# Fitting a helical minibinder to a Copia-like domain

How can a small protein cover exposed hydrocarbon while accommodating the charges around it? The target, a retrotransposon Copia-like N-terminal domain-containing protein, poses this problem with a leucine-rich helical surface bordered by acidic and basic side chains. The binder has 71 residues, arranged as two helices joined by a loop. All structures and binding effects here are predicted by computation, with none measured in a laboratory.

Target sequence: MAAPNNNSNLKELMEFNTNSHLPIKLSGTNYSAWYKQCSALLIASDLEGFVTGTKKCPPATIVTGETTSPNPDHSLWIRQDKLIYLALLGSYDSEARSVIATSDMSYDAWTSLARAFSN

Starting binder: SNSSEEESEEEARILERFIEKFEDALEYFKEFVEEEKNNGGVSDEAIERLEEILKNYEKILASLKEELEKL

Structure prediction before any mutation:
């Protein structure tokens, strides 16, 4: 089988939806269950690299010869990360909010939660 | 903390910051969906699914703002 041409492009984000897939809210007492469910969704969608930091944000621009142009991979990455970030934010209760209030991206949110609640 | 008034004030500040993060992320995603509708690069079905996701997050955001009003 030839390698698939990954031209799903910017228009076909991988869905990650807390309302239908992540019904429990994160608290200080359910982190392990929340982590397992959230991790399974991320792995199934091939999105785990956003929260682990292994899928890096591409440069906002690319240079071809003397031309500088927007990098569409950057925009796609940002949009995908925003969807994941929204899903993580939507899964928190009041105890978790202070932990992630300073995060701006899925990686920061994920690692801060692990640091605060994983035992 | 020992004071329920101080606790409520701190909770309100945290919730305001949280709402700001939520609004910023949601606005960015809304701009994306509008661009895709205008460009026609994705199917109508995909647009409908994205819009349903947005509606769900708007409900969550509305609930957070109501919670803030009670603090």

Every mutation is made in the binder. Each mutant is built on and compared with the reference, the best design so far, and its mutations carry forward only if it becomes the new reference.

## The first helix and its neighbours

What happens when K21P and F29W enter helix 1 together? They are predicted to weaken binding, and no reliable complex emerges. In the reference, Lys21 bonds to the target's Ser103 backbone and Asp104, while Phe29 rests on target Leu13 and Leu83. Proline may disrupt the helix, or tryptophan may crowd the leucines.

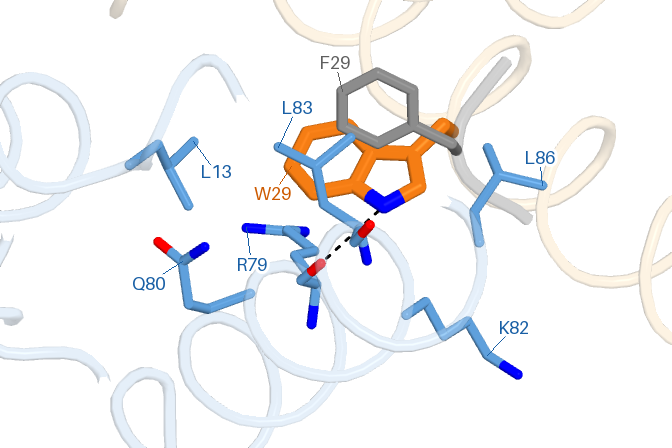
F29W near target Leu13 and Leu83, with the old side chain gray, the new one orange and target residues blue. Only one of the repeated predictions is pictured each time, with dashes for its possible hydrogen bonds; the text counts only contacts that most of the models share.

How does F18Y in helix 1 fare alongside I53L in helix 2? The pair is predicted to be neutral. Tyr18 keeps the ring's contacts with target Leu89, Arg97 and Ile100, reaches Tyr92 and hydrogen-bonds to the Leu89 backbone. That bond may only repay the cost of dehydrating the hydroxyl. Binder position 53 still touches target Glu15.

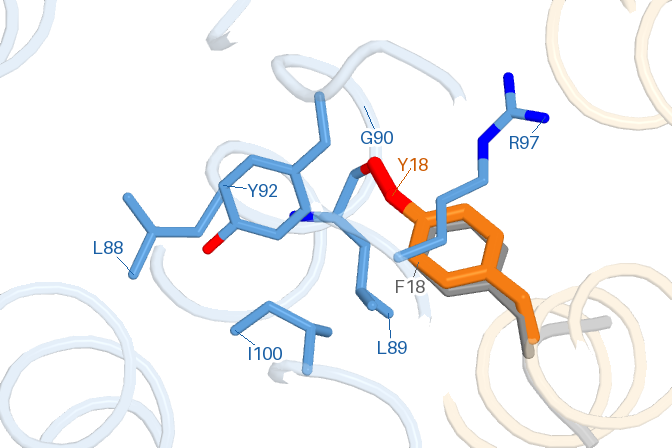
F18Y among target Leu89, Tyr92, Arg97 and Ile100.

Does trimming a helix 1 side chain with I14V matter? The modelled interaction is essentially unchanged. Valine still reaches target Arg97 and Ser98, so the extra carbon seems dispensable, as does the lost contact between binder Leu26 and target Leu86.

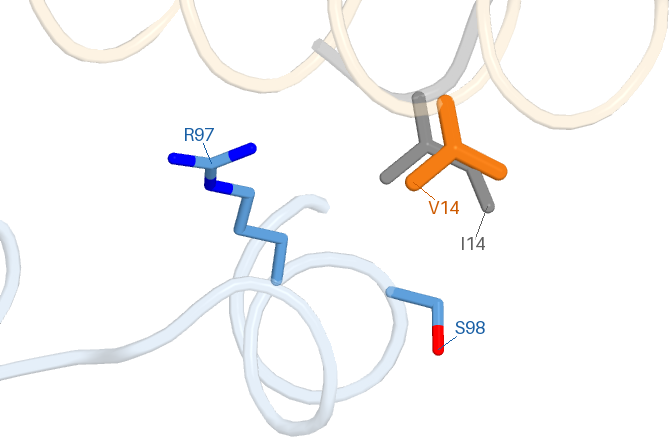
I14V beside target Arg97 and Ser98.

What follows from R17M in helix 1 and G41Y in the loop? Predicted binding stays level. Methionine lies against target Ala101 as arginine does, suggesting that this contact needs no charge. Gly41 grazes target Lys11, whereas tyrosine meets target Ala3, to no evident advantage.

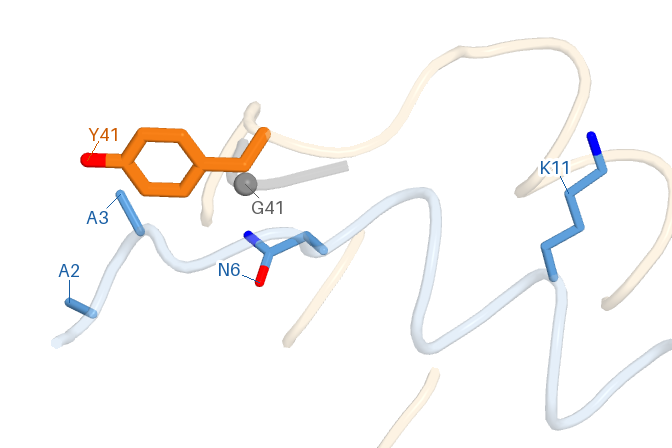
G41Y near target Ala3 and Lys11.

What do E11Q and F32L, both in helix 1, do? Their predicted effect is neutral. Position 11 has no lasting target contact either way. Leu32 retains phenylalanine's contacts with target Leu10 and Arg79 but loses Leu13, while binder Tyr28 gains a hydrogen bond to target Arg79, possibly compensating.

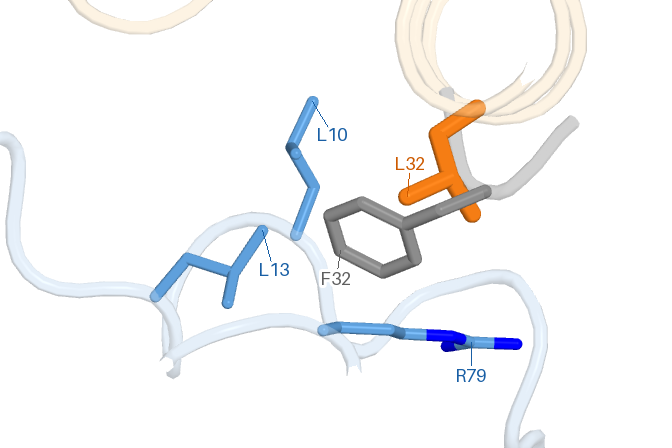
F32L with target Leu10, Leu13 and Arg79.

How does a mutant with F22Y in helix 1 and E67K in helix 2 compare? It is inferior by the score, and its placement is uncertain. Phe22 normally covers target Leu86 and Leu89, and Glu67 pairs with target Arg97. Either a hydroxyl among leucines or repulsion between positive charges could be responsible.

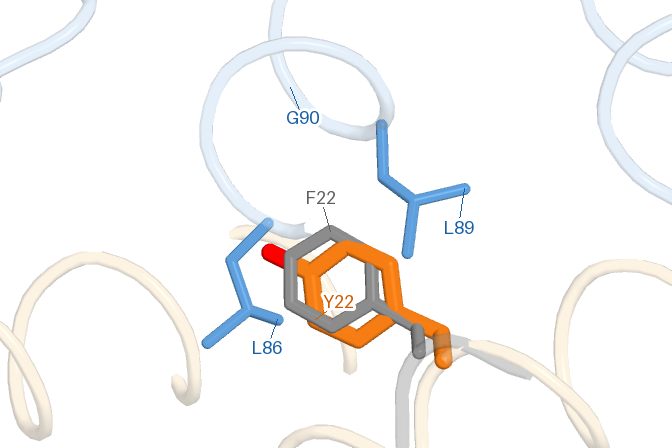
F22Y beside target Leu86 and Leu89.

What if F18Y returns with L26N, also in helix 1? The modelled interaction gets weaker, with no dependable bound arrangement. Tyr18 is tolerated in the earlier mutant, so suspicion falls on Asn26. Leu26 touches target Leu86, but I14V loses that contact harmlessly; asparagine may instead unsettle the binder's own helix.

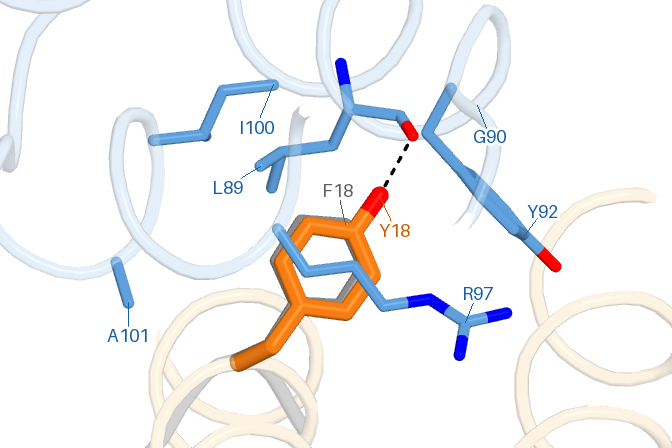
F18Y near target Leu89, Arg97 and Ile100.

Where do the helix 1 mutations I14Q and K21W lead? Together they are predicted to be deleterious, leaving the docking unresolved. Glutamine puts a polar group where Ile14 meets target Arg97 and Ser98, and tryptophan cannot reproduce lysine's salt bridge to target Asp104. Either could matter.

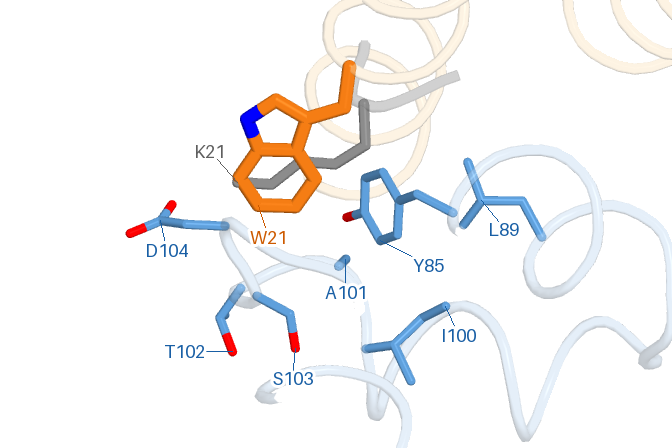
K21W near target Tyr85, Ser103 and Asp104.

What is the effect of F22L in helix 1 with V42T in the loop? This mutant roughly ties the reference by the score. Leu22 keeps target Leu89 but releases Leu86, and binder position 42 shifts from target Lys11 to Leu10. A smaller hydrophobic side chain apparently suffices at 22.

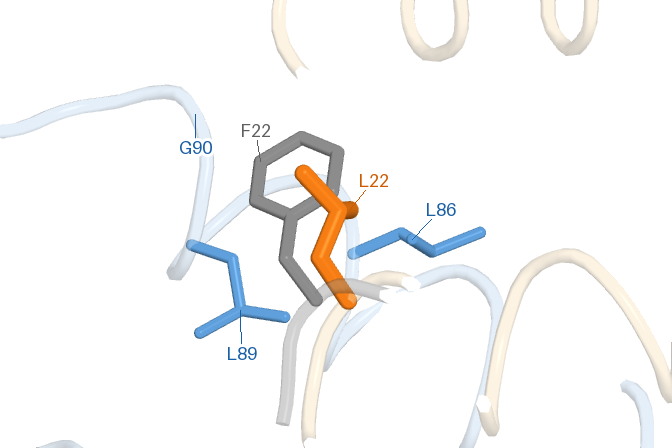
F22L with target Leu86, Leu89 and Gly90.

And if helix 1 receives F18E and F22T? The combination is predicted to weaken binding, and the binder cannot be placed with confidence. The original rings cover target Leu86, Leu89, Arg97 and Ile100. A carboxylate and a short polar side chain probably suit this largely greasy patch poorly.

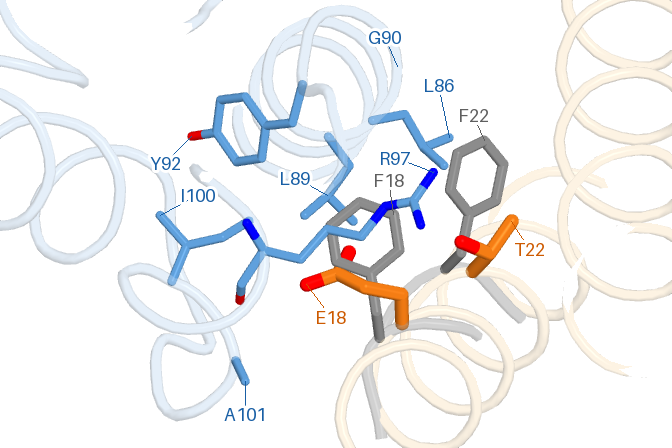
F18E and F22T laid onto the reference pose, near target Leu86, Leu89, Arg97 and Ile100.

## The second helix and the turn leading to it

What comes of V42D in the loop and Y57S in helix 2? Modelled binding holds steady. Position 42 trades target Lys11 for Leu10. Tyr57 lies on target Leu86 and Ala87 and hydrogen-bonds to the latter's backbone, whereas serine merely brushes Leu86. The contacts do not explain why this loss is tolerated.

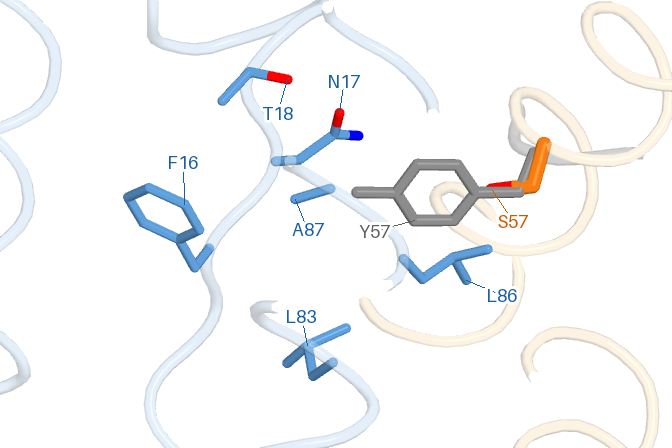
Y57S near target Leu86 and Ala87.

How do E36H in helix 1 and I60M in helix 2 perform? They are predicted to strengthen binding, and this mutant becomes the reference. His36 gives up glutamate's salt bridge to target Arg79 without finding a steady partner. Met60 settles against target Gly90, which isoleucine scarcely reaches. Flexible methionine may fit the space beside glycine, but binder Phe29 also shifts from target Leu13 to Arg79 and Lys82, and neither mutation is tested alone.

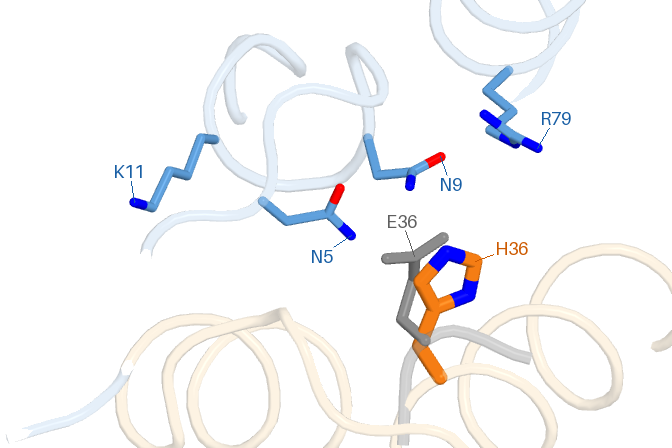
E36H near target Lys11 and Arg79.

What about A46V with Y57Q, both in helix 2? The modelled interaction gets weaker. Position 46 makes no stable target contact before or after, and glutamine touches target Leu86 as tyrosine does. The contacts offer no clear cause, particularly as serine is tolerated at 57 in an earlier mutant.

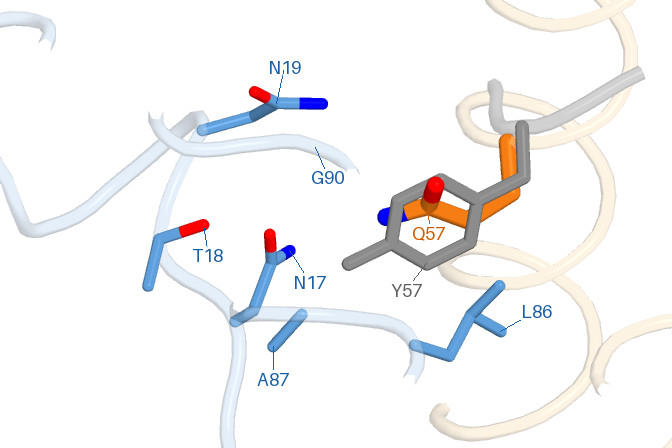
Y57Q near target Thr18, Leu86 and Ala87.

## The aromatic rings late in the first helix

What does F32Y do on its own? It is predicted to strengthen binding greatly and joins the reference. Phe32 contacts target Leu10 and Arg79, whereas Tyr32 lies against target Leu13 and Leu83. Elsewhere, binder Asp24 gains a salt bridge to target Lys82, binder Lys21 a hydrogen bond to the target's Ser103 backbone, and binder Tyr28 a contact with target Ile78. The hydroxyl has no evident target partner here, so the gain may come from reseating the helix.

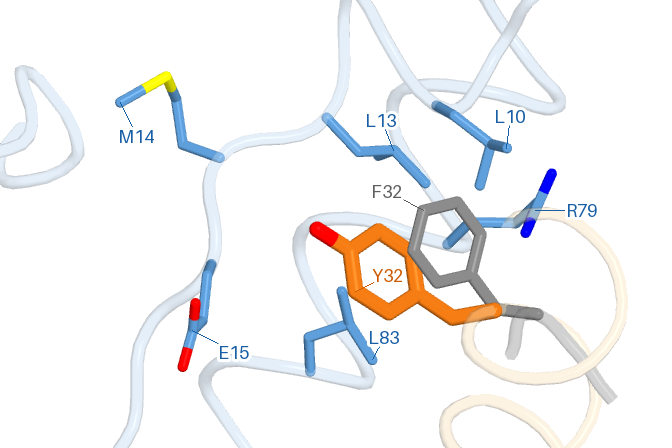
F32Y, with the old binder laid onto the new pose, near target Leu10, Leu13, Arg79 and Leu83.

What does the opposite exchange, Y28F, do one turn away? It is predicted to be strongly deleterious. The ring still touches target Ile78, Arg79 and Lys82, but binder Tyr32 loses target Leu83, and binder Glu35 loses its salt bridge to target Arg79. The hydroxyl may help position this stretch of helix.

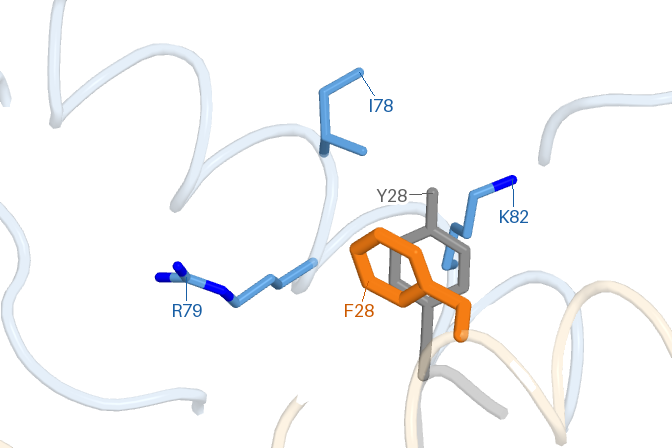
Y28F against target Ile78, Arg79 and Lys82.

## The target's acidic loop

How does the binder respond to R49A and I53V in helix 2? The mutations are predicted to be neutral. Ala49 forfeits a salt bridge to target Glu15, while Val53 maintains contact with target Asn17. New hydrogen bonds, from binder Tyr32 to target Glu15 and from binder Tyr57 to the target's Phe16 backbone, may offset the loss.

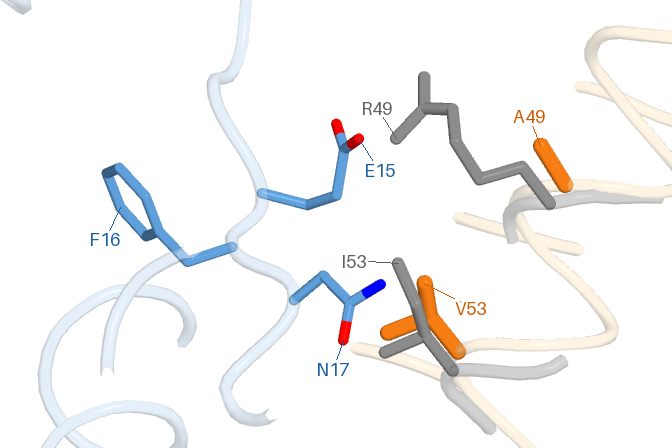
R49A and I53V near target Glu15, Phe16 and Asn17.

What results from A46R and I53T in the same helix? The pair is predicted to be beneficial, and both are kept. Where alanine has no steady partner, Arg46 forms salt bridges with target Glu12 and Glu15. Thr53 preserves the contact with target Asn17, and binder Tyr32 and His36 gain hydrogen bonds to target Glu12. Charge pairing is a plausible cause, although threonine's share cannot be separated.

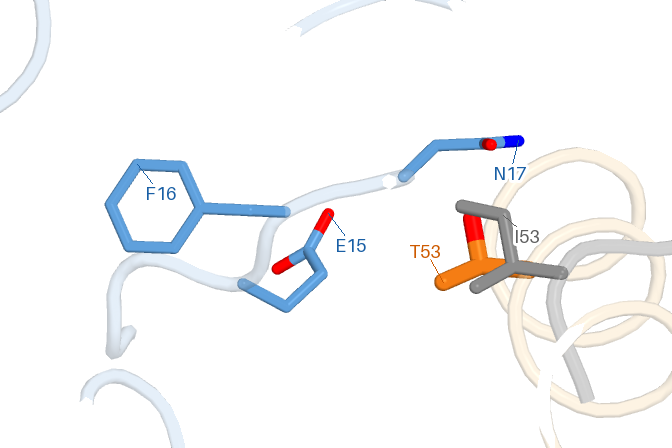
I53T beside target Glu15, Phe16 and Asn17.

## The whole interface

The best design carries F32Y, E36H, A46R, I53T and I60M, and is far superior to the starting binder by the score.

Final binder: SNSSEEESEEEARILERFIEKFEDALEYFKEYVEEHKNNGGVSDERIERLEETLKNYEKMLASLKEELEKL

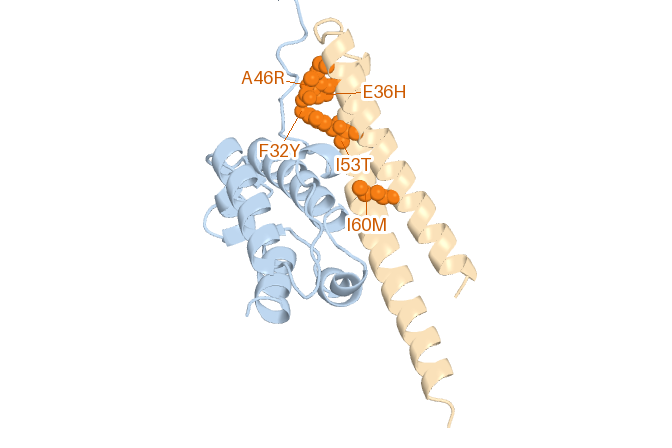
The final complex, with the target pale blue, the binder pale orange and side chains that differ from the start as orange spheres.

The predictions favor a hydrophobic centre on helix 1: an aromatic ring at binder position 18, phenylalanine or leucine at 22, and Leu26 and Phe29 retained, together covering target Leu83, Leu86, Leu89 and Ile100. The clearest preferences, each isolated by a single mutation, are for tyrosine over phenylalanine at binder positions 28 and 32.

Around that centre they favor complementary charges, with binder Lys21, Asp24, Glu35 and Glu67 facing target Asp104, Lys82, Arg79 and Arg97, respectively. Binder Arg46, facing the acidic loop, is supported together with Thr53, as is Met60 with His36. On the less certain evidence of paired mutations, the predictions disfavor proline or tryptophan at binder position 21, charged or small polar residues in the hydrophobic centre, and a positive charge opposite target Arg97.